# Mutations in a minibinder directed at Escherichia coli RepA

The target is the replication protein RepA from Escherichia coli.

Target sequence: MDMRVLRLIKRSPMALDIYCWATYRVSYLKRGTIIPWLGLMEQMGSNYSDVRDFRRRFNDGLEKVQRAWPGLDATPTDKGLLIKPGAPQVPRRKKYRTEGY

Starting binder sequence: HKKKKKKGKKKKKKKEKKKRKLKLLKMMLSQLQLFREPLKEENSDEKDIKLLDELIEILKKVIETSKDEDIPESKVKILAKMFPKVLRKVLSQ

In silico complex, binder last:
């Protein structure tokens, strides 16, 4: 992980919350689903009073999370968050070998 | 005369439940490992790195044991509660 991405996530409580929530939620997905924004607020234990404010902040945090976790298949929509079963592994820098050409 | 075998819906459901538990544990392990090296480079508190490493080792052992034994749901729930607490502890400012 790039150190700049680490710092970006450390500065964002929402990004941390998304990371923890998504790790759990993706593990139990069988198919893509849309989680309504109000339901997502409840699952994450949000204290927001306005779902539009929550949605805006969630989308900002999700962008940060996806920089560290590109395999997280989550797309905001008007009705809610479209989340799909993605790769179960978190992307990380792997040691790789160049093949003989 | 051929006897029709019962289909093992109970066996398939048990296999799916085991698969989901293992997927969760492996996902949590991968997330903790992702942050470990960057946190060491940031000179994070040694106690926080030790806490992170302790949870990583617990997860590795539970995943290894799951090859031979089913993982109790209660243990999965405890680890799933510990994961966000540890991650927030080591990543909060």

All structures and effects described here are computational predictions for the binding interface, not measurements.

1. Arginine in place of the binder's Lys23, in helix 1, together with phenylalanine in place of Leu91, in helix 3, is predicted to boost binding. Arg23 stays against the target's Ser27 but loses the lysine's hydrogen bond to the Val26 backbone. Phe91 keeps the leucine's contacts with target Lys10 and Leu16 and also reaches Leu6 and Ile9. Fuller coverage of this hydrophobic patch is a plausible source of the gain, although neither mutation is tested alone. This candidate becomes the parent sequence.

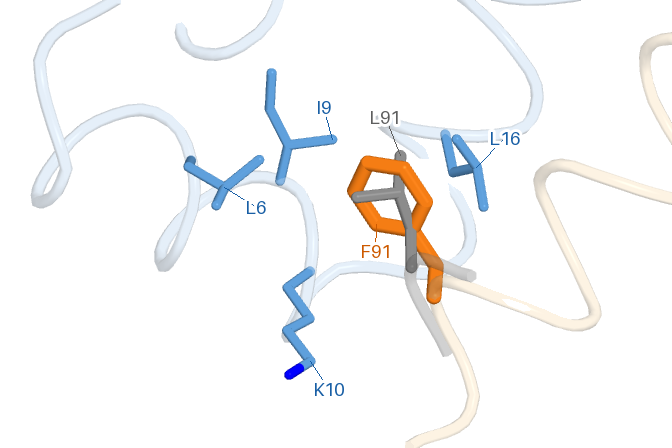
Phenylalanine in place of Leu91 near target Leu6, Ile9, Lys10 and Leu16, with the old side chain gray, the new one orange and target residues blue. Only one of the repeated predictions is pictured each time, with dashes for its possible hydrogen bonds; the description keeps to bonds found in a majority of the models.

2. Predicted affinity decreases with valine in place of Leu24 and aspartate in place of Glu42, both in binder helix 1. The shorter valine still meets the target's Ser27 and Tyr28 but no longer reaches Tyr24. Asp42 preserves the salt bridge to target Arg7 and adds one to Lys10. The lost contact with an aromatic residue may outweigh the extra charge pairing, but the two effects cannot be separated. The parent sequence is kept.

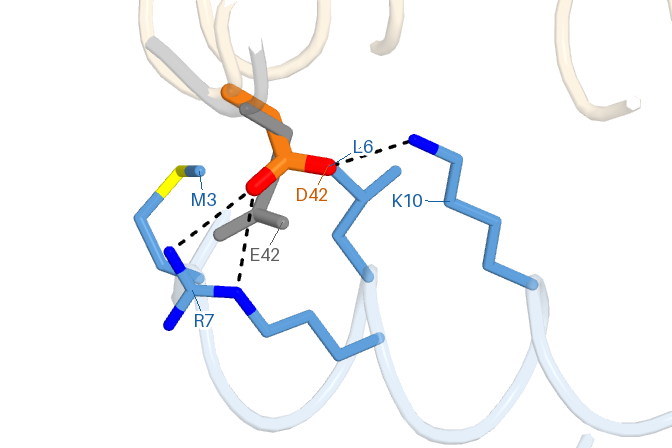
Aspartate in place of Glu42, with target Met3, Leu6, Arg7 and Lys10.

3. Phenylalanine in place of Met28, in binder helix 1, is expected to hurt. The methionine only grazes the target's Thr23, whereas the ring rests against it. Closer contact does not explain a loss; possibly the rigid ring fits less easily than the flexible methionine. Met28 stays.

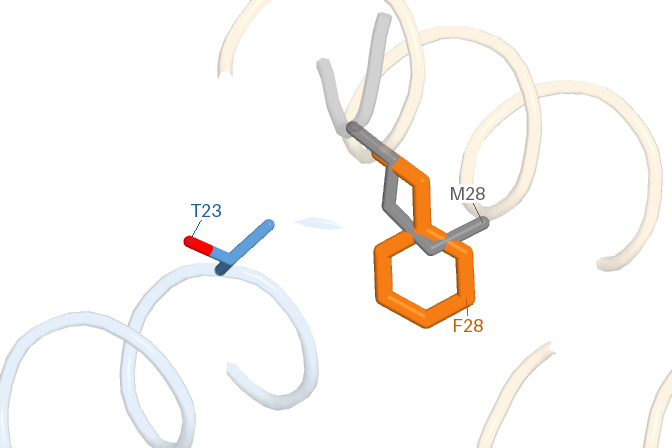
Phenylalanine in place of Met28, with target Thr23.

4. Leucine in place of Glu73, in helix 3, and tyrosine in place of Gln93, at the binder's C-terminal end, leave predicted affinity about the same. Neither side chain at position 73 makes lasting contact with the target, and tyrosine, like glutamine, only brushes its Lys10. Added hydrophobic surface presumably offers little where it is not buried. Neither mutation is adopted.

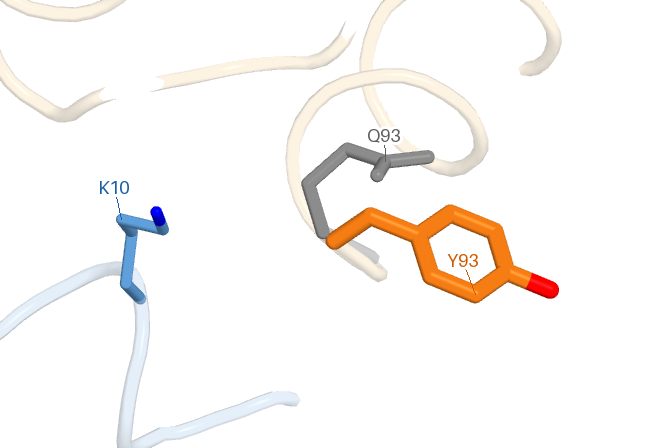
Tyrosine in place of Gln93, with target Lys10.

5. A candidate with leucine in place of Met27 and isoleucine in place of Met28, neighbors in binder helix 1, is predicted to diminish binding sharply. Met27 lies against the target's Trp69, while leucine meets Thr23 instead. Position 28 remains at the fringe of target Thr23. Losing the contact between methionine and the indole ring may matter, as may placing a β-branched residue in a helix. Both methionines are retained.

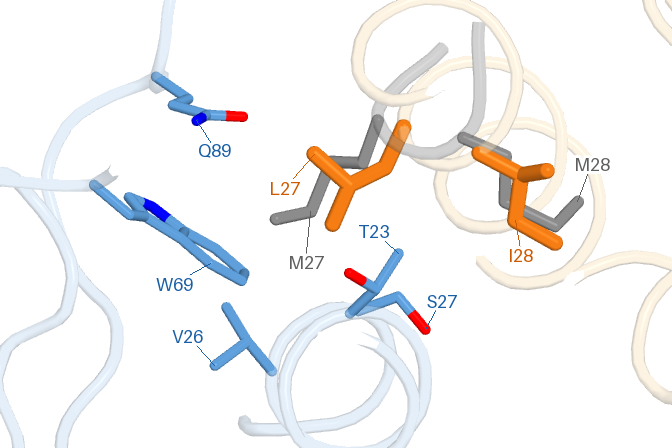
Leucine in place of Met27 and isoleucine in place of Met28, with target Thr23, Val26, Ser27, Trp69 and Gln89.

6. With glutamine in place of Arg20, in binder helix 1, predicted affinity increases. The arginine touches the target's Tyr28 but also brings its positive charge close to Lys30. Neutral glutamine keeps the tyrosine contact, and the binder's Glu16 now settles against that lysine. Relief of charge repulsion is the likely explanation. Gln20 joins the parent sequence.

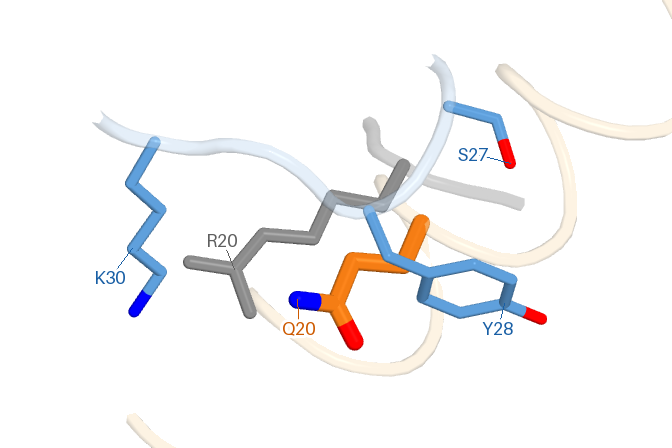
Glutamine in place of Arg20, with target Ser27, Tyr28 and Lys30.

7. Valine in place of Phe35, in helix 1, combined with methionine in place of Arg88, in helix 3, is expected to hurt severely. In the parent sequence, Phe35 spans the target's Met1, Leu6 and Tyr19, while Arg88 lies along Leu16 and forms a salt bridge with Asp17. The candidate cannot be placed reliably on the target, so its contacts are unknown. Losing either the large ring or the charge could be responsible, and both mutations are dropped.

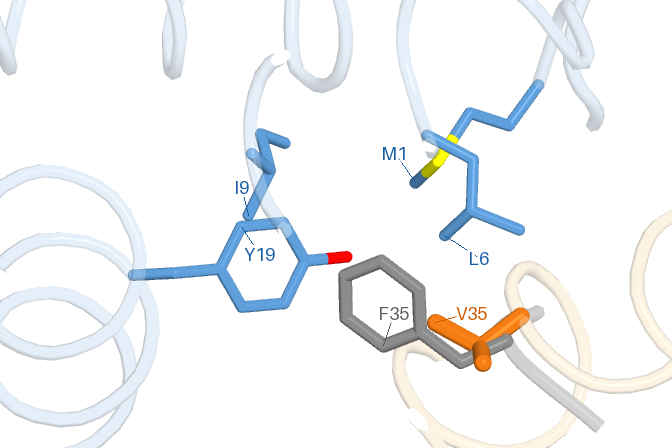
Valine in place of Phe35, with target Met1, Leu6, Ile9 and Tyr19.

8. Phenylalanine in place of Leu87, in binder helix 3, is predicted to diminish binding. Leucine contacts the target's Cys20, and the ring extends to Leu16 and Tyr19 as well. Meanwhile the binder's Pro38 loses touch with target Leu6, which suggests that the extra bulk disturbs the fit nearby. Leu87 remains.

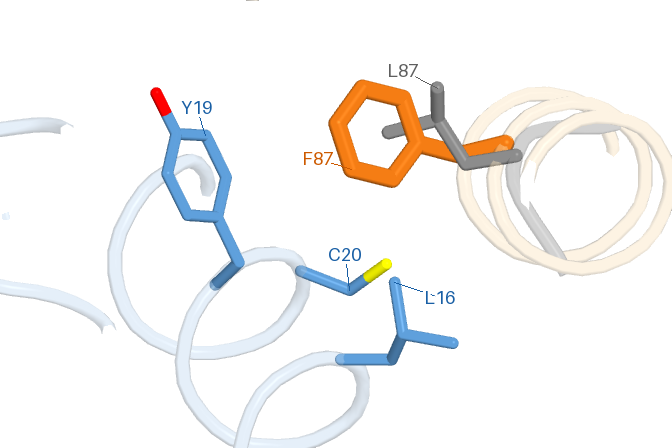
Phenylalanine in place of Leu87, with target Leu16, Tyr19 and Cys20.

9. Predicted affinity decreases steeply with serine in place of the same Leu87. The leucine's nonpolar side chain sits against the target's Cys20, and with a small polar one there the modelled complex has no dependable arrangement. Taken with the phenylalanine result, this points to a site that suits a medium-sized hydrophobic residue. The parent sequence is unchanged.

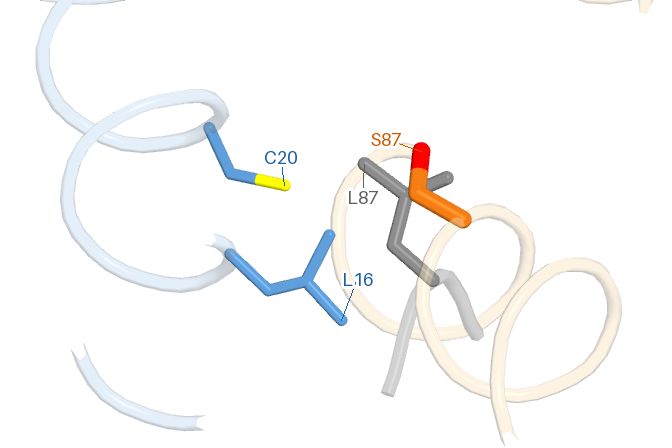
Serine in place of Leu87, with target Leu16 and Cys20.

10. Serine in place of Gln93, the binder's terminal residue, is expected to help. Both side chains make only glancing contact with the target's Lys10, so the contacts do not account for the gain. Ser93 is carried forward.

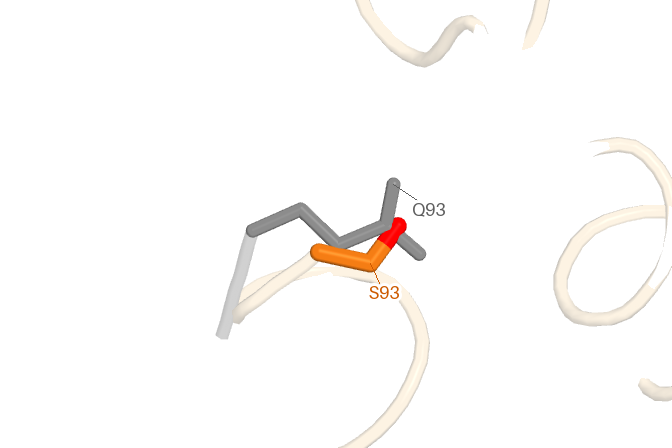
Serine in place of Gln93, with no target residue close enough to be drawn.

11. Histidine in place of Leu24 and phenylalanine in place of Leu39, both in binder helix 1, are together predicted to diminish binding greatly. His24 keeps the contacts with the target's Tyr24 and Ser27 and adds a hydrogen bond to Tyr28. Phe39, however, loses the leucine's hold on target Leu6, and the binder's Pro38 also parts from that residue. The disruption around Leu6 is the more evident suspect, though this pair alone cannot establish it. Neither mutation is kept.

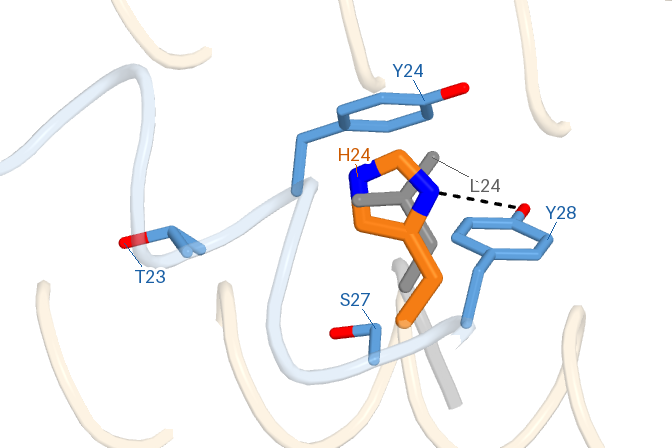
Histidine in place of Leu24, with target Thr23, Tyr24, Ser27 and Tyr28.

12. Serine in place of Gln31, in helix 1, with lysine in place of Pro84, in helix 3, is predicted to boost binding. Ser31 preserves the glutamine's hydrogen bonds to the target's Tyr19 and Gln89, and Lys84 touches Cys20 as proline does. The new contacts arise elsewhere: binder Gln20 hydrogen-bonds to the backbone of target Tyr28, binder Leu24 reaches Thr23, and binder Met27 reaches Gln89. A smaller side chain may let helix 1 sit closer, or removing proline may steady helix 3. Both mutations enter the parent sequence.

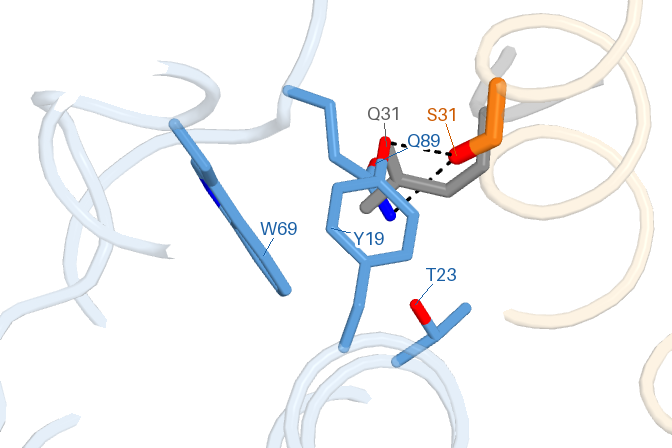
Serine in place of Gln31, with target Tyr19, Thr23, Trp69 and Gln89.

13. On its own, phenylalanine in place of Leu39, in binder helix 1, is expected to hurt. The ring scarcely meets the target's Leu6, which leucine contacts well, and the binder's Pro38 again loses that residue. The larger side chain apparently fits poorly here, so it probably contributes to the loss in candidate 11. Leu39 stays.

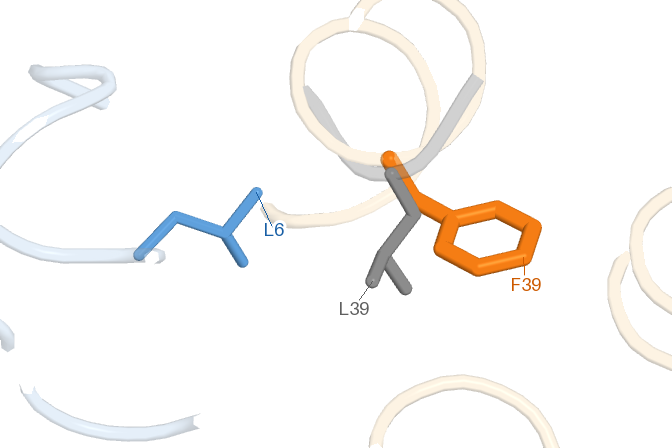
Phenylalanine in place of Leu39, with target Leu6.

14. Predicted affinity is essentially unchanged by isoleucine in place of Glu42, in binder helix 1. Isoleucine gives up the salt bridge to the target's Arg7, keeps the contacts with Met3 and Leu6, and reaches Lys10. The backbone of binder Phe91 also gains a hydrogen bond to that lysine. These additions may offset the lost charge pair. The parent sequence keeps Glu42.

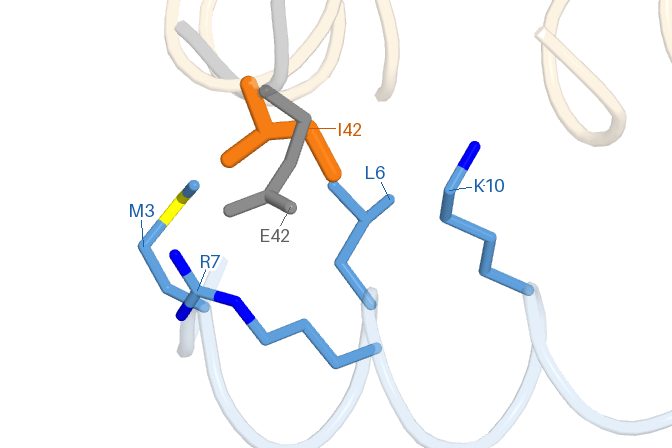
Isoleucine in place of Glu42, with target Met3, Leu6, Arg7 and Lys10.

15. Leucine in place of Met27, this time alone, is predicted to diminish binding. From binder helix 1, methionine reaches the target's Val26, Trp69 and Gln89; leucine exchanges these for Ser27 and Pro88. As in candidate 5, the loss accompanies a departure from Trp69, suggesting that the longer, unbranched side chain reaches this ring more readily. Met27 is retained.

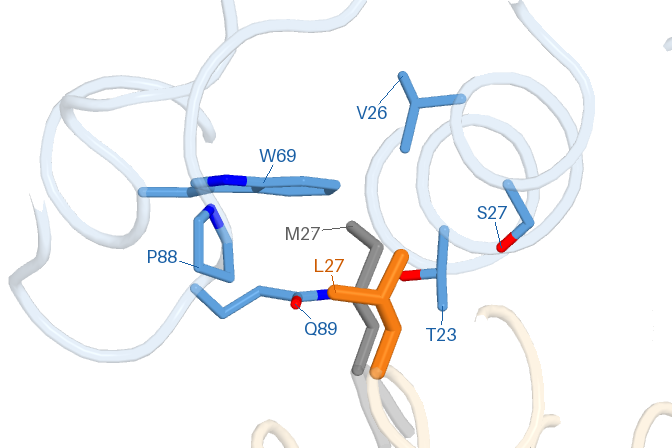
Leucine in place of Met27, with target Thr23, Val26, Ser27, Trp69, Pro88 and Gln89.

16. Histidine in place of Leu24, paired with leucine in place of Met27, is expected neither to help nor to hurt appreciably. His24 leaves the target's Thr23 but remains against Tyr24 and forms hydrogen bonds with Ser27 and Tyr28. Leu27 now meets target Thr23 and, unlike in the earlier candidates, preserves the Trp69 contact. Histidine thus appears to compensate for leucine, perhaps through its own hydrogen bonds or by shifting helix 1. The parent sequence stands.

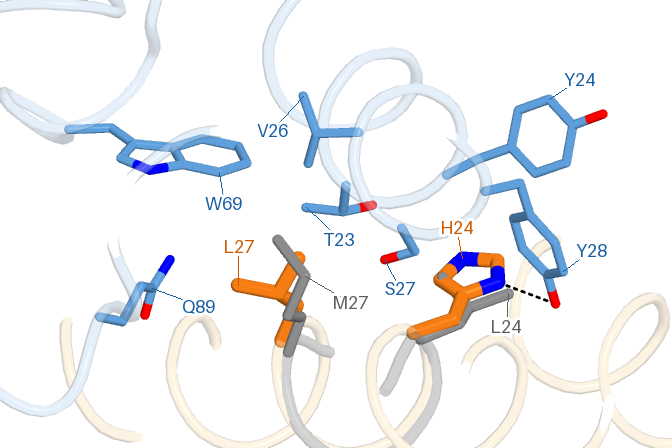
Leucine in place of Met27 and histidine in place of Leu24, with target Thr23, Tyr24, Val26, Ser27, Tyr28, Trp69 and Gln89.

The best design overall is candidate 12, which carries Gln20, Arg23, Ser31, Lys84, Phe91 and Ser93. Its predicted binding is far better than that of the starting sequence, and its interface is modelled with confidence.

Final binder sequence: HKKKKKKGKKKKKKKEKKKQKLRLLKMMLSSLQLFREPLKEENSDEKDIKLLDELIEILKKVIETSKDEDIPESKVKILAKMFKKVLRKVFSS

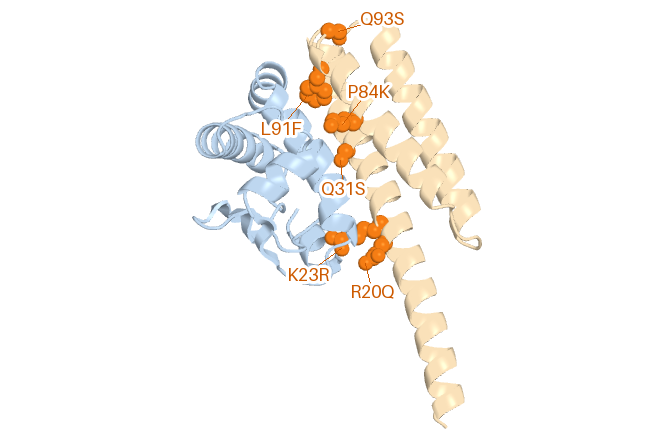
The whole final complex, with the target pale blue, the binder pale orange and the side chains that differ from the start as orange spheres.

The predictions favor a binder whose helices 1 and 3 cover the target's hydrophobic surface with side chains of well-matched size. Aromatic rings at binder positions 35 and 91 lie over the region around target Leu6, although neither is tested in isolation. Leucine suits position 39, beside target Leu6, and position 87, near Leu16 and Cys20. Methionine at 27 reaches target Trp69, while position 24 contacts Tyr24 with leucine or, in some settings, histidine.

Among the polar residues, the predictions favor neutral glutamine at binder position 20, near target Lys30, and serine at 93. The best design also pairs Ser31 with target Tyr19 and Gln89, and Arg88 with target Asp17, whereas position 42 accepts either glutamate or isoleucine. The changes to avoid are a positive charge at 20, phenylalanine at 28, 39 or 87, serine at 87, leucine alone at 27, and the joint loss of Phe35 and Arg88. Additional contacts do not reliably raise predicted affinity, particularly when a bulkier side chain costs its neighbors theirs.